Substitutions in a minibinder against a Staphylococcus replication initiator protein

The target is the replication initiator A N-terminal domain-containing protein from Staphylococcus.

Target sequence: MGQPNTKHFVIDKILFEKEEYRSLSDGAKLTYGILDDYIKVAIDNKWIDQDGIYIWISSEQLGYILNKSNNTVSKIKKELEEVGLLKQKRVGRSQPNKLYIAEPTE

Starting binder sequence: SREELERKVIFYLRQMRQVARYSRDEDPSLEVFEILAENVIEVLREINMSFSEFAEKAKKEGESLEEYLEEFRELFPKGPFSRAVKKAVERLPQ

Predicted complex (target, then binder):
């Protein structure tokens, strides 16, 4: 499995403090922290292109981690896109989208 | 569009900060940091905007490019990363 080999991931407090991010659901905040933990994996695998560093995991894998349906994962991704914490790029048929995240703005 | 490209530069800088964060705790991929820096340079060149012009515009939107650069220099005062930061700064459009 392409998961980070760590015991913990961190949820940034700013997601609860900045007005822009307070609208994010608990699931979206949790998912952001999980994706942030995957940045190390992305760097080690050199998952990077002209749009930036990307995390390349499927919605099914995220759903398994979160214990949520694909529909719920899709909604969470949309929440994160709306506040500028996530961008997605379609790669092709039967392939996961590339997921680009960045640090929250202060 | 130009606005879209400007947002890409900010996105790359935020990702460079993420790489720098991991550099403090673990050995980072210097190559990844350099690729992000090249992406910044390419976009600024494409929109024909100097670093100074972009920095001023970004500051009005709450981003300080000078603080990003200062943070990178403070985290990596010497060694390969420091040389990568210096190289990237020298290549920025004037």

Every structure and effect described here is a prediction, and none comes from a binding measurement.

What happens when the binder takes Gln18 to Tyr and Tyr22 to Arg? Predicted affinity decreases. In the parent sequence, these first-helix residues both meet the target: Gln18 hydrogen-bonds to its Asp36, and Tyr22 rests against its Ile39. The mutant has no reliable bound structure, so crowding by the new ring at 18 is only a guess.

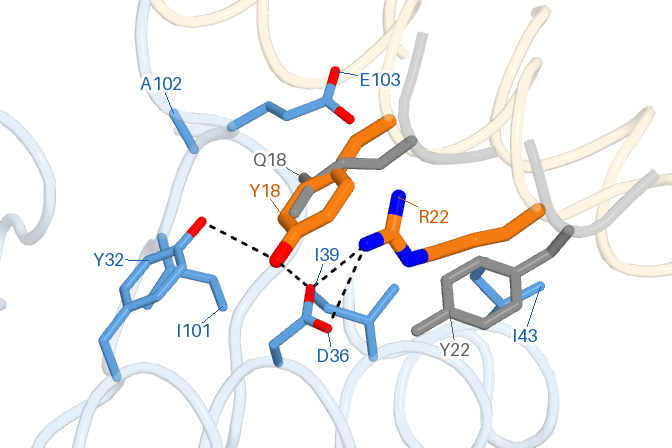
Gln18 to Tyr and Tyr22 to Arg near target Asp36, Ile39 and Glu103, with old side chains gray, new ones orange and target residues blue. The close-ups each come from a single predicted structure, whose polar contacts are dashed; the description keeps to bonds found in a majority of the models.

How does the binder fare with Arg17 to Met and Tyr22 to His? The pair is predicted to be neutral and is not kept. Met17 gives up the salt bridge to target Glu103, while His22 adds hydrogen bonds to target Asp36 and contact with Lys40. Loss and gain may cancel.

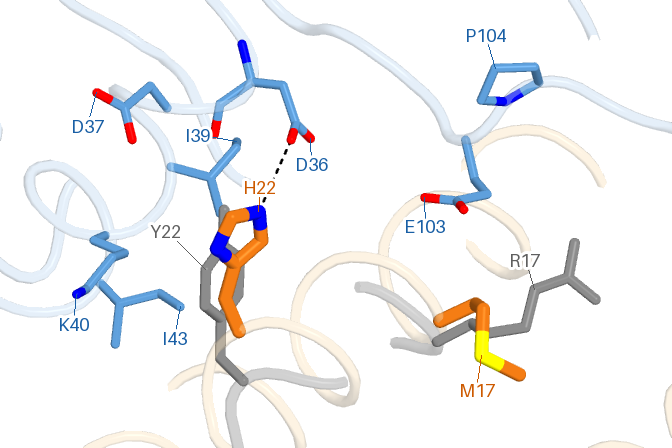
Tyr22 to His and Arg17 to Met, with target Asp36, Ile39, Lys40 and Glu103.

What about Arg14 to Asp with Ile35 to Phe? Predicted affinity decreases sharply, and the complex cannot be modelled with confidence. Arg14 lies against target Ala102 and Thr105, and Ile35, on the second helix, against target Ile48. Aspartate may be repelled by the target's nearby Glu103, or phenylalanine may be too bulky.

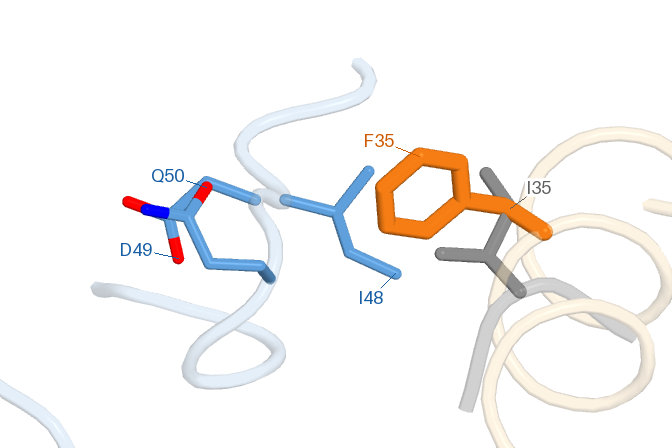
Ile35 to Phe beside target Ile48, Asp49 and Gln50.

What do Pro28 to Lys and Asn39 to Leu do? Predicted affinity increases, and this mutant becomes the parent sequence. Pro28 has no lasting target contact, whereas Lys28 reaches the target's acidic Asp44 and hydrogen-bonds to its backbone. Leu39 loses the asparagine's bond to the backbone of target Asp49 but stays against Gln50. The new second-helix contact is a plausible cause, though neither substitution is tested alone.

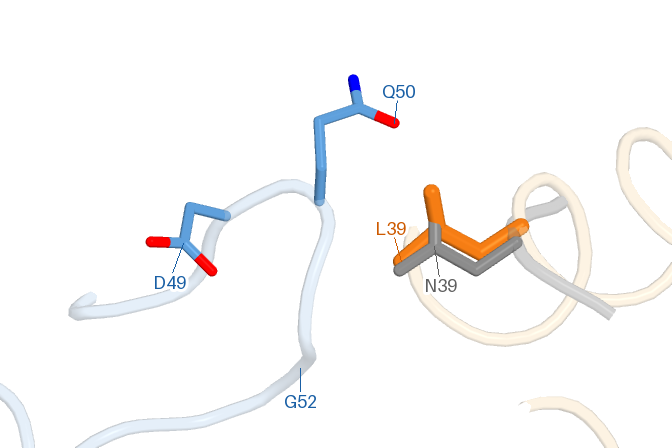
Asn39 to Leu beside target Asp49, Gln50 and Gly52.

What follows from Arg14 to Asn and Gln15 to His? The combination is predicted to be strongly deleterious and yields no dependable pose. Gln15 hydrogen-bonds to the backbones of target Ile53 and Ile101. A histidine ring may be unable to match that amide's geometry, and asparagine lacks the reach and charge of Arg14.

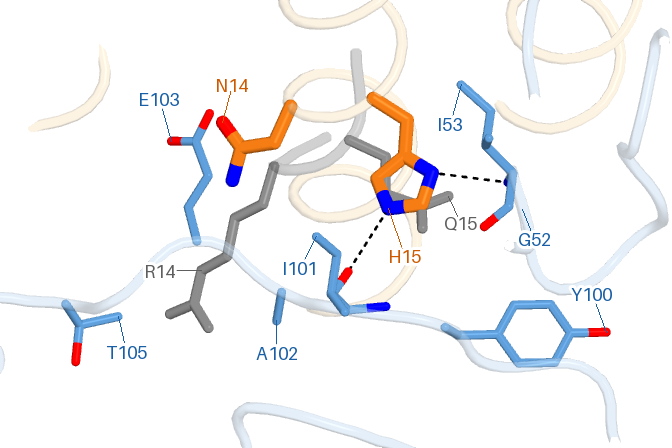
Gln15 to His and Arg14 to Asn, with target Ile53, Ile101, Ala102 and Thr105.

How do Arg17 to Trp and Leu39 to Gln compare with the parent sequence? They bring a large decrease in predicted affinity. Arg17 sits against target Glu103 and Leu39 against target Gln50, but the mutant's placement is too uncertain to show what replaces these contacts or which change matters.

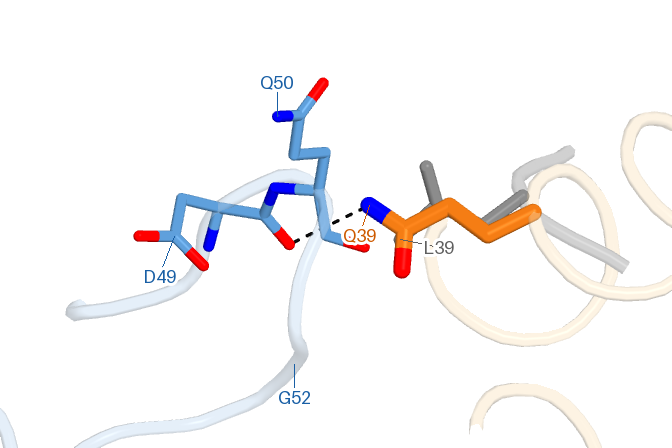
Leu39 to Gln near target Asp49, Gln50 and Gly52.

What is the effect of Phe11 to Ser and Leu39 to Lys? Predicted affinity decreases steeply, with no trustworthy complex. The Phe11 ring covers target Lys87, Tyr100, Ile101 and Ala102. Small, polar serine would probably leave that surface exposed, although the new charge at 39 could contribute.

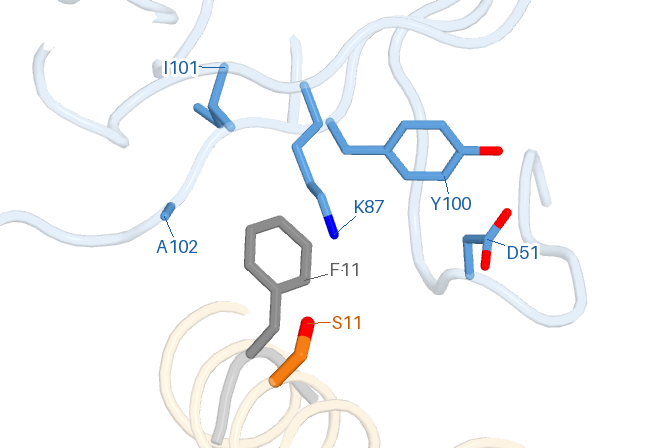
Phe11 to Ser with target Lys87, Tyr100, Ile101 and Ala102.

What about two loop substitutions, Glu26 to Asn and Glu63 to Val? They are predicted to be strongly beneficial, and both enter the parent sequence. Neither glutamate holds a steady target contact. Asn26 now hydrogen-bonds to target Asp44, Val63 grazes target Thr105, and the binder's Arg14 gains bonds to the backbones of target Gly84 and Glu103. Removing negative charge near an acidic surface may help, though the two effects cannot be separated.

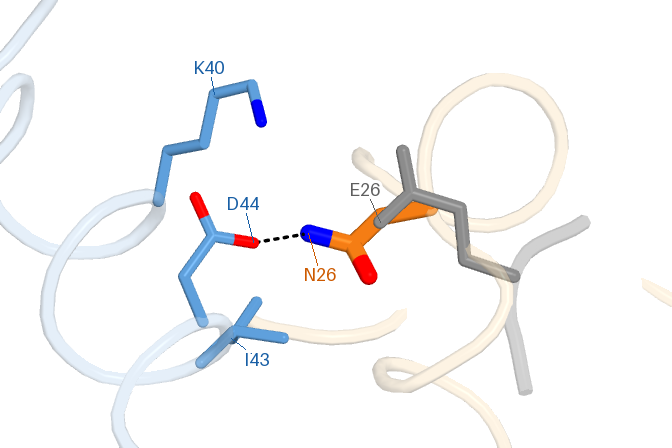
Glu26 to Asn near target Lys40, Ile43 and Asp44.

How does the binder respond to Arg14 to Lys and Gln18 to Glu? A large decrease in affinity is predicted. Lys14 keeps the charge but loses the bonds to the target backbone at Gly84 and Glu103, suggesting that arginine's branched hydrogen-bonding head matters. Glu18 loses the bond to target Asp36 and puts a negative charge close to both that residue and Glu103, where repulsion is likely.

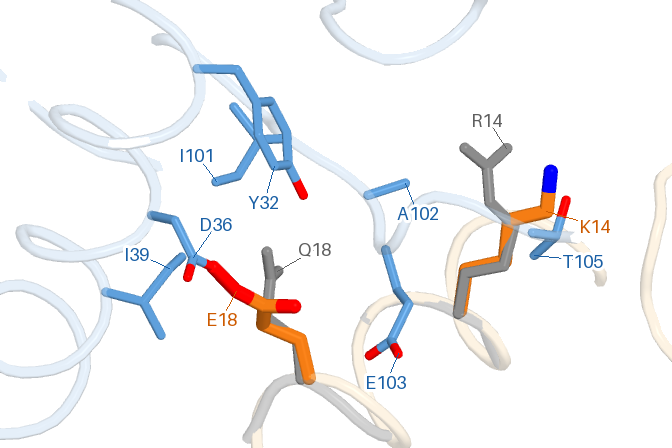
Gln18 to Glu and Arg14 to Lys, with target Asp36, Ile39, Glu103 and Thr105.

What happens with Gln15 to Phe and Tyr22 to Phe? This mutant is predicted to be highly deleterious, and its binding mode is unresolved. Position 22 retains a ring that could still meet target Ile39, Lys40 and Ile43. Position 15 is the likelier problem, since phenylalanine's side chain cannot hydrogen-bond to the target backbone.

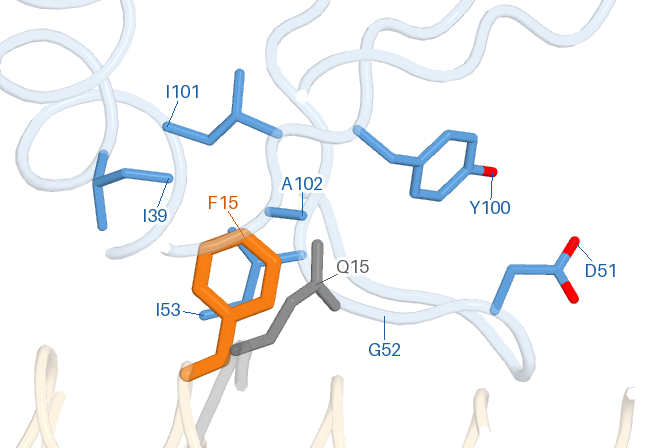
Gln15 to Phe among target Gly52, Ile53, Ile101 and Ala102.

What comes of Tyr22 to Val and Tyr68 to His? Predicted affinity decreases. Val22 still meets target Ile39 and Lys40 but falls short of Ile43, and His68, on the fourth helix, loses a faint contact with target Glu103 and Pro104. The bond from binder Asn26 to target Asp44 also disappears. The smaller side chains may simply cover too little surface.

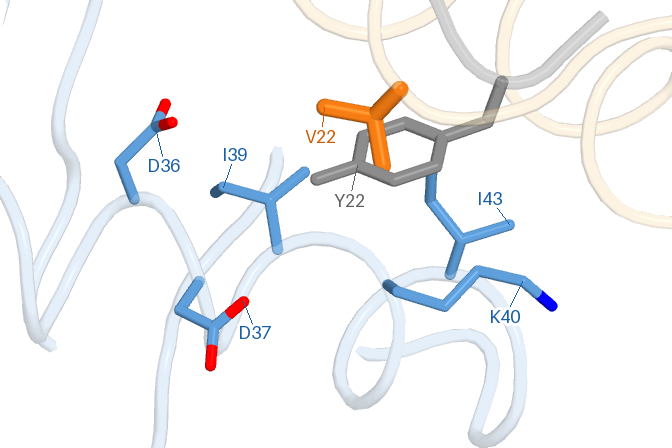
Tyr22 to Val beside target Ile39, Lys40 and Ile43.

How do Ser29 to Ile and Glu31 to Lys fare? Together they are predicted to be deleterious. Ile29 makes fuller contact with target Ile43 than serine does, but Lys31 loses the glutamate's salt bridge to target Lys46 and finds no other partner. The charge reversal probably outweighs any nonpolar gain.

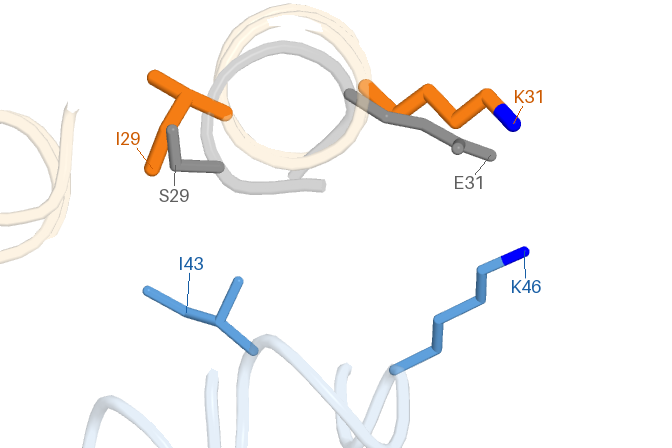
Glu31 to Lys and Ser29 to Ile, with target Ile43 and Lys46.

What do Phe11 to Tyr and Gln18 to Asn do? Predicted affinity decreases greatly, conservative as both look. Tyr11 gains a bond to the backbone of target Ile101 but loses contact with Lys87 and Tyr100, as though its hydroxyl displaces the ring. The shorter Asn18 loses target Asp36, Ile39, Ile101 and Ala102, and only brushes Glu103.

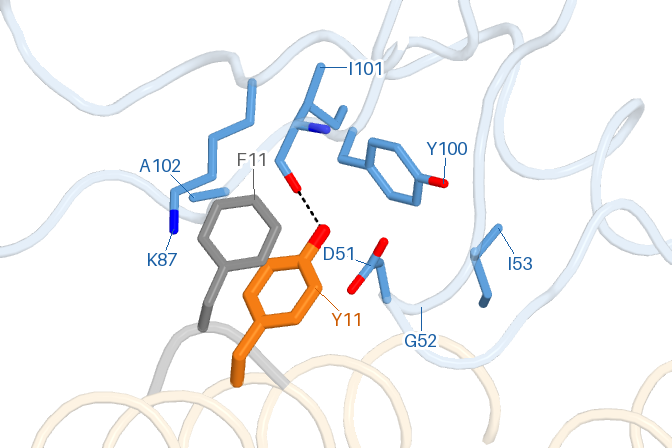
Phe11 to Tyr with target Lys87, Tyr100, Ile101 and Ala102.

What is the result of Gln18 to Leu and Ser29 to Ala? An increase in affinity is predicted, and both substitutions join the parent sequence. Leu18 gives up the hydrogen bond to target Asp36 but keeps contact with Ile39, Ile101, Ala102 and Glu103. Ala29 settles against target Ile43, which serine hardly reaches. Both sites are partly nonpolar, so hydrocarbon side chains may suit them better, although the credit cannot be divided.

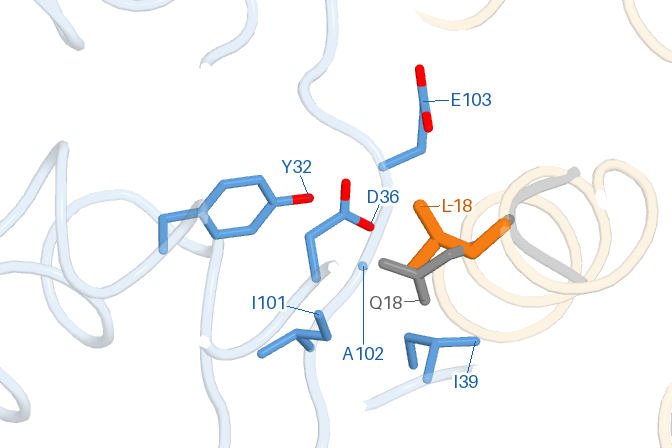
Gln18 to Leu among target Asp36, Ile39, Ile101, Ala102 and Glu103.

What about Leu30 to Val and Ser82 to Gly? Predicted affinity is essentially unchanged, and the parent sequence stays. These positions, on the second and fifth helices, have no persistent target contact before or after, which probably explains the indifference.

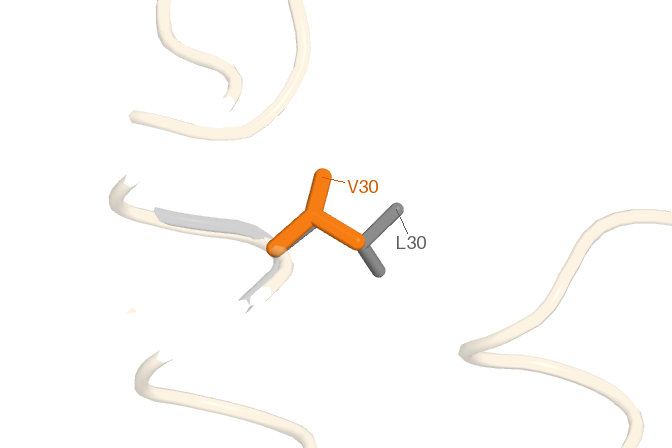
Leu30 to Val, with no target residue near enough to draw.

How does the binder do with Lys8 to Arg and Gln15 to Leu? The pair is predicted to be severely deleterious, leaving no credible bound model. Lys8 only skims target Asp51, and arginine preserves its charge. Suspicion therefore falls on Leu15, which is close to glutamine in size but has no amide for the backbones of target Ile53 and Ile101.

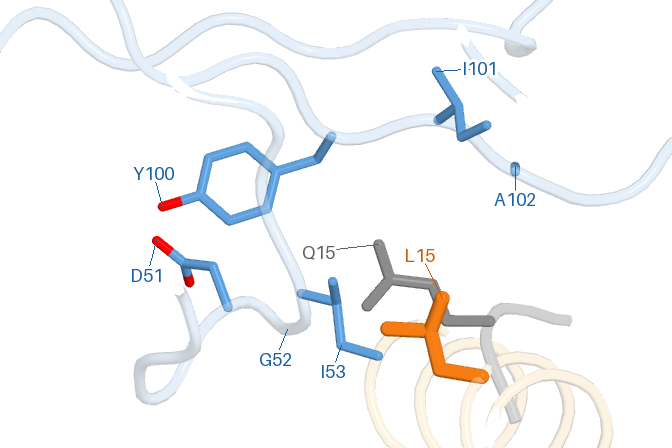
Gln15 to Leu near target Gly52, Ile53, Ile101 and Ala102.

What follows from Gln15 to Arg and Glu61 to Asp? Again predicted affinity decreases sharply and the pose is uncertain. Glu61, on the third helix, has only a marginal contact with target Thr105. Arg15 can donate hydrogen bonds, but it is longer than glutamine and cannot accept them, so it may fit the same backbone site poorly.

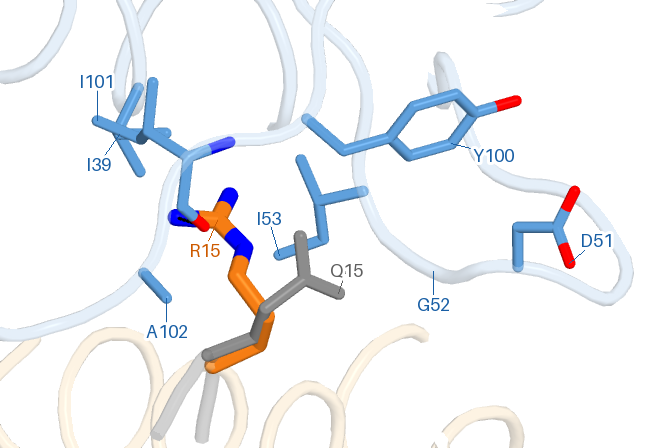
Gln15 to Arg near target Gly52, Ile53, Ile101 and Ala102.

What happens with Gln15 to Ile and Tyr22 to Trp? The predicted effect is strongly deleterious, and no convincing complex emerges. Isoleucine cannot supply glutamine's bonds to the target backbone, and tryptophan may crowd target Ile39, Lys40 and Ile43. Either could be responsible.

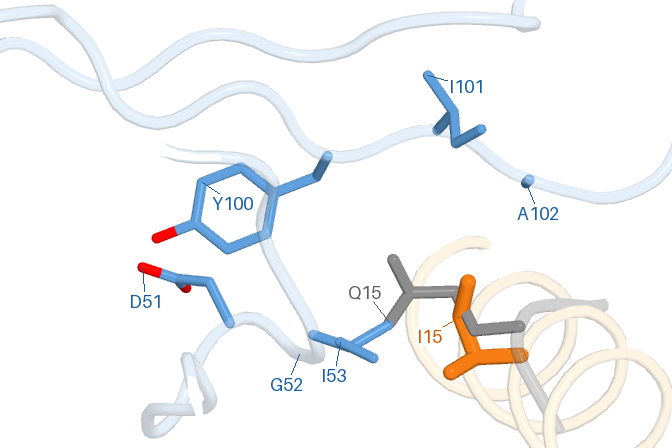
Gln15 to Ile, overlaid on the parent sequence's pose, with target Gly52, Ile53 and Ile101.

What do Arg14 to Ala and Tyr22 to Asn do? Predicted affinity decreases substantially. Ala14 keeps a main-chain bond with target Glu103 but loses arginine's side-chain bonds to the Gly84 and Glu103 backbones and its contact with Thr105. Asn22 hydrogen-bonds to target Lys40 but no longer reaches Ile43. A regained salt bridge from binder Arg21 to target Glu103 apparently does not compensate.

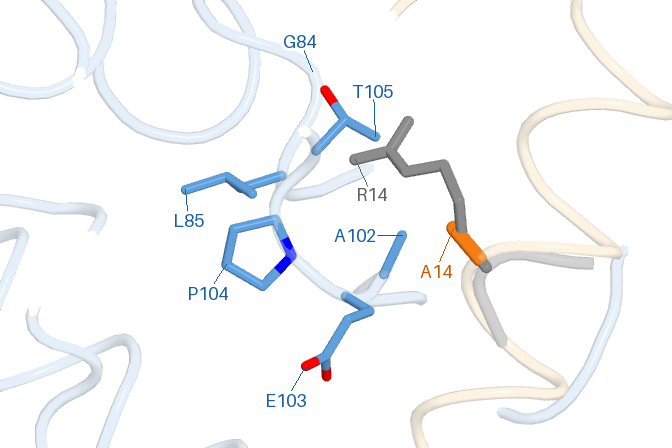
Arg14 to Ala with target Gly84, Ala102, Glu103 and Thr105.

The best design overall carries Gln18 to Leu, Glu26 to Asn, Pro28 to Lys, Ser29 to Ala, Asn39 to Leu and Glu63 to Val. Its predicted affinity is far higher than the starting binder's, and its interface is modelled with confidence.

Final binder sequence: SREELERKVIFYLRQMRLVARYSRDNDKALEVFEILAELVIEVLREINMSFSEFAEKAKKEGVSLEEYLEEFRELFPKGPFSRAVKKAVERLPQ

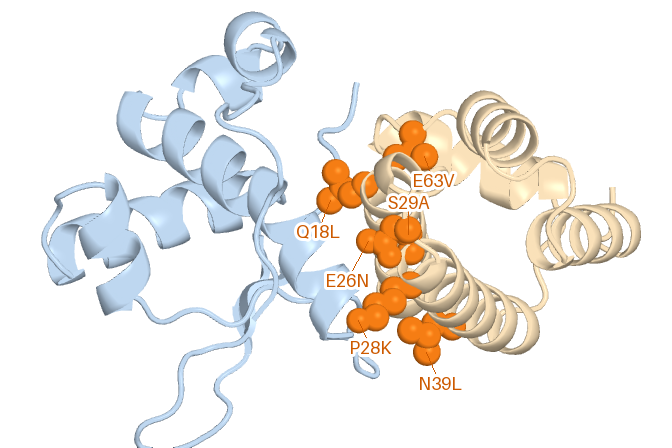
The final complex, with the target pale blue, the binder pale orange and side chains changed from the start as orange spheres.

The predictions favor a first helix that keeps Phe11 against target Lys87 and Tyr100, Arg14 bonded to the target backbone at Gly84 and Glu103, and Gln15 bonded to it at Ile53 and Ile101. Every mutant altering one of these is predicted to bind far more weakly, though each also carries a second substitution. Position 18 appears to suit a medium-sized nonpolar residue such as leucine, and position 22 a ring, tyrosine or perhaps histidine.

In and just before the binder's second helix, the predictions favor Asn26 and Lys28 facing target Asp44, Glu31 paired with target Lys46, and nonpolar Ala29, Val32, Ile35, Leu36 and Leu39 along the target's Ile43, Ile48, Gln50 and Ile53. They argue against negative charge near target Asp36, Asp44 and Glu103, positive charge opposite target Lys46, and shortened side chains at binder positions 11, 14, 18 and 22.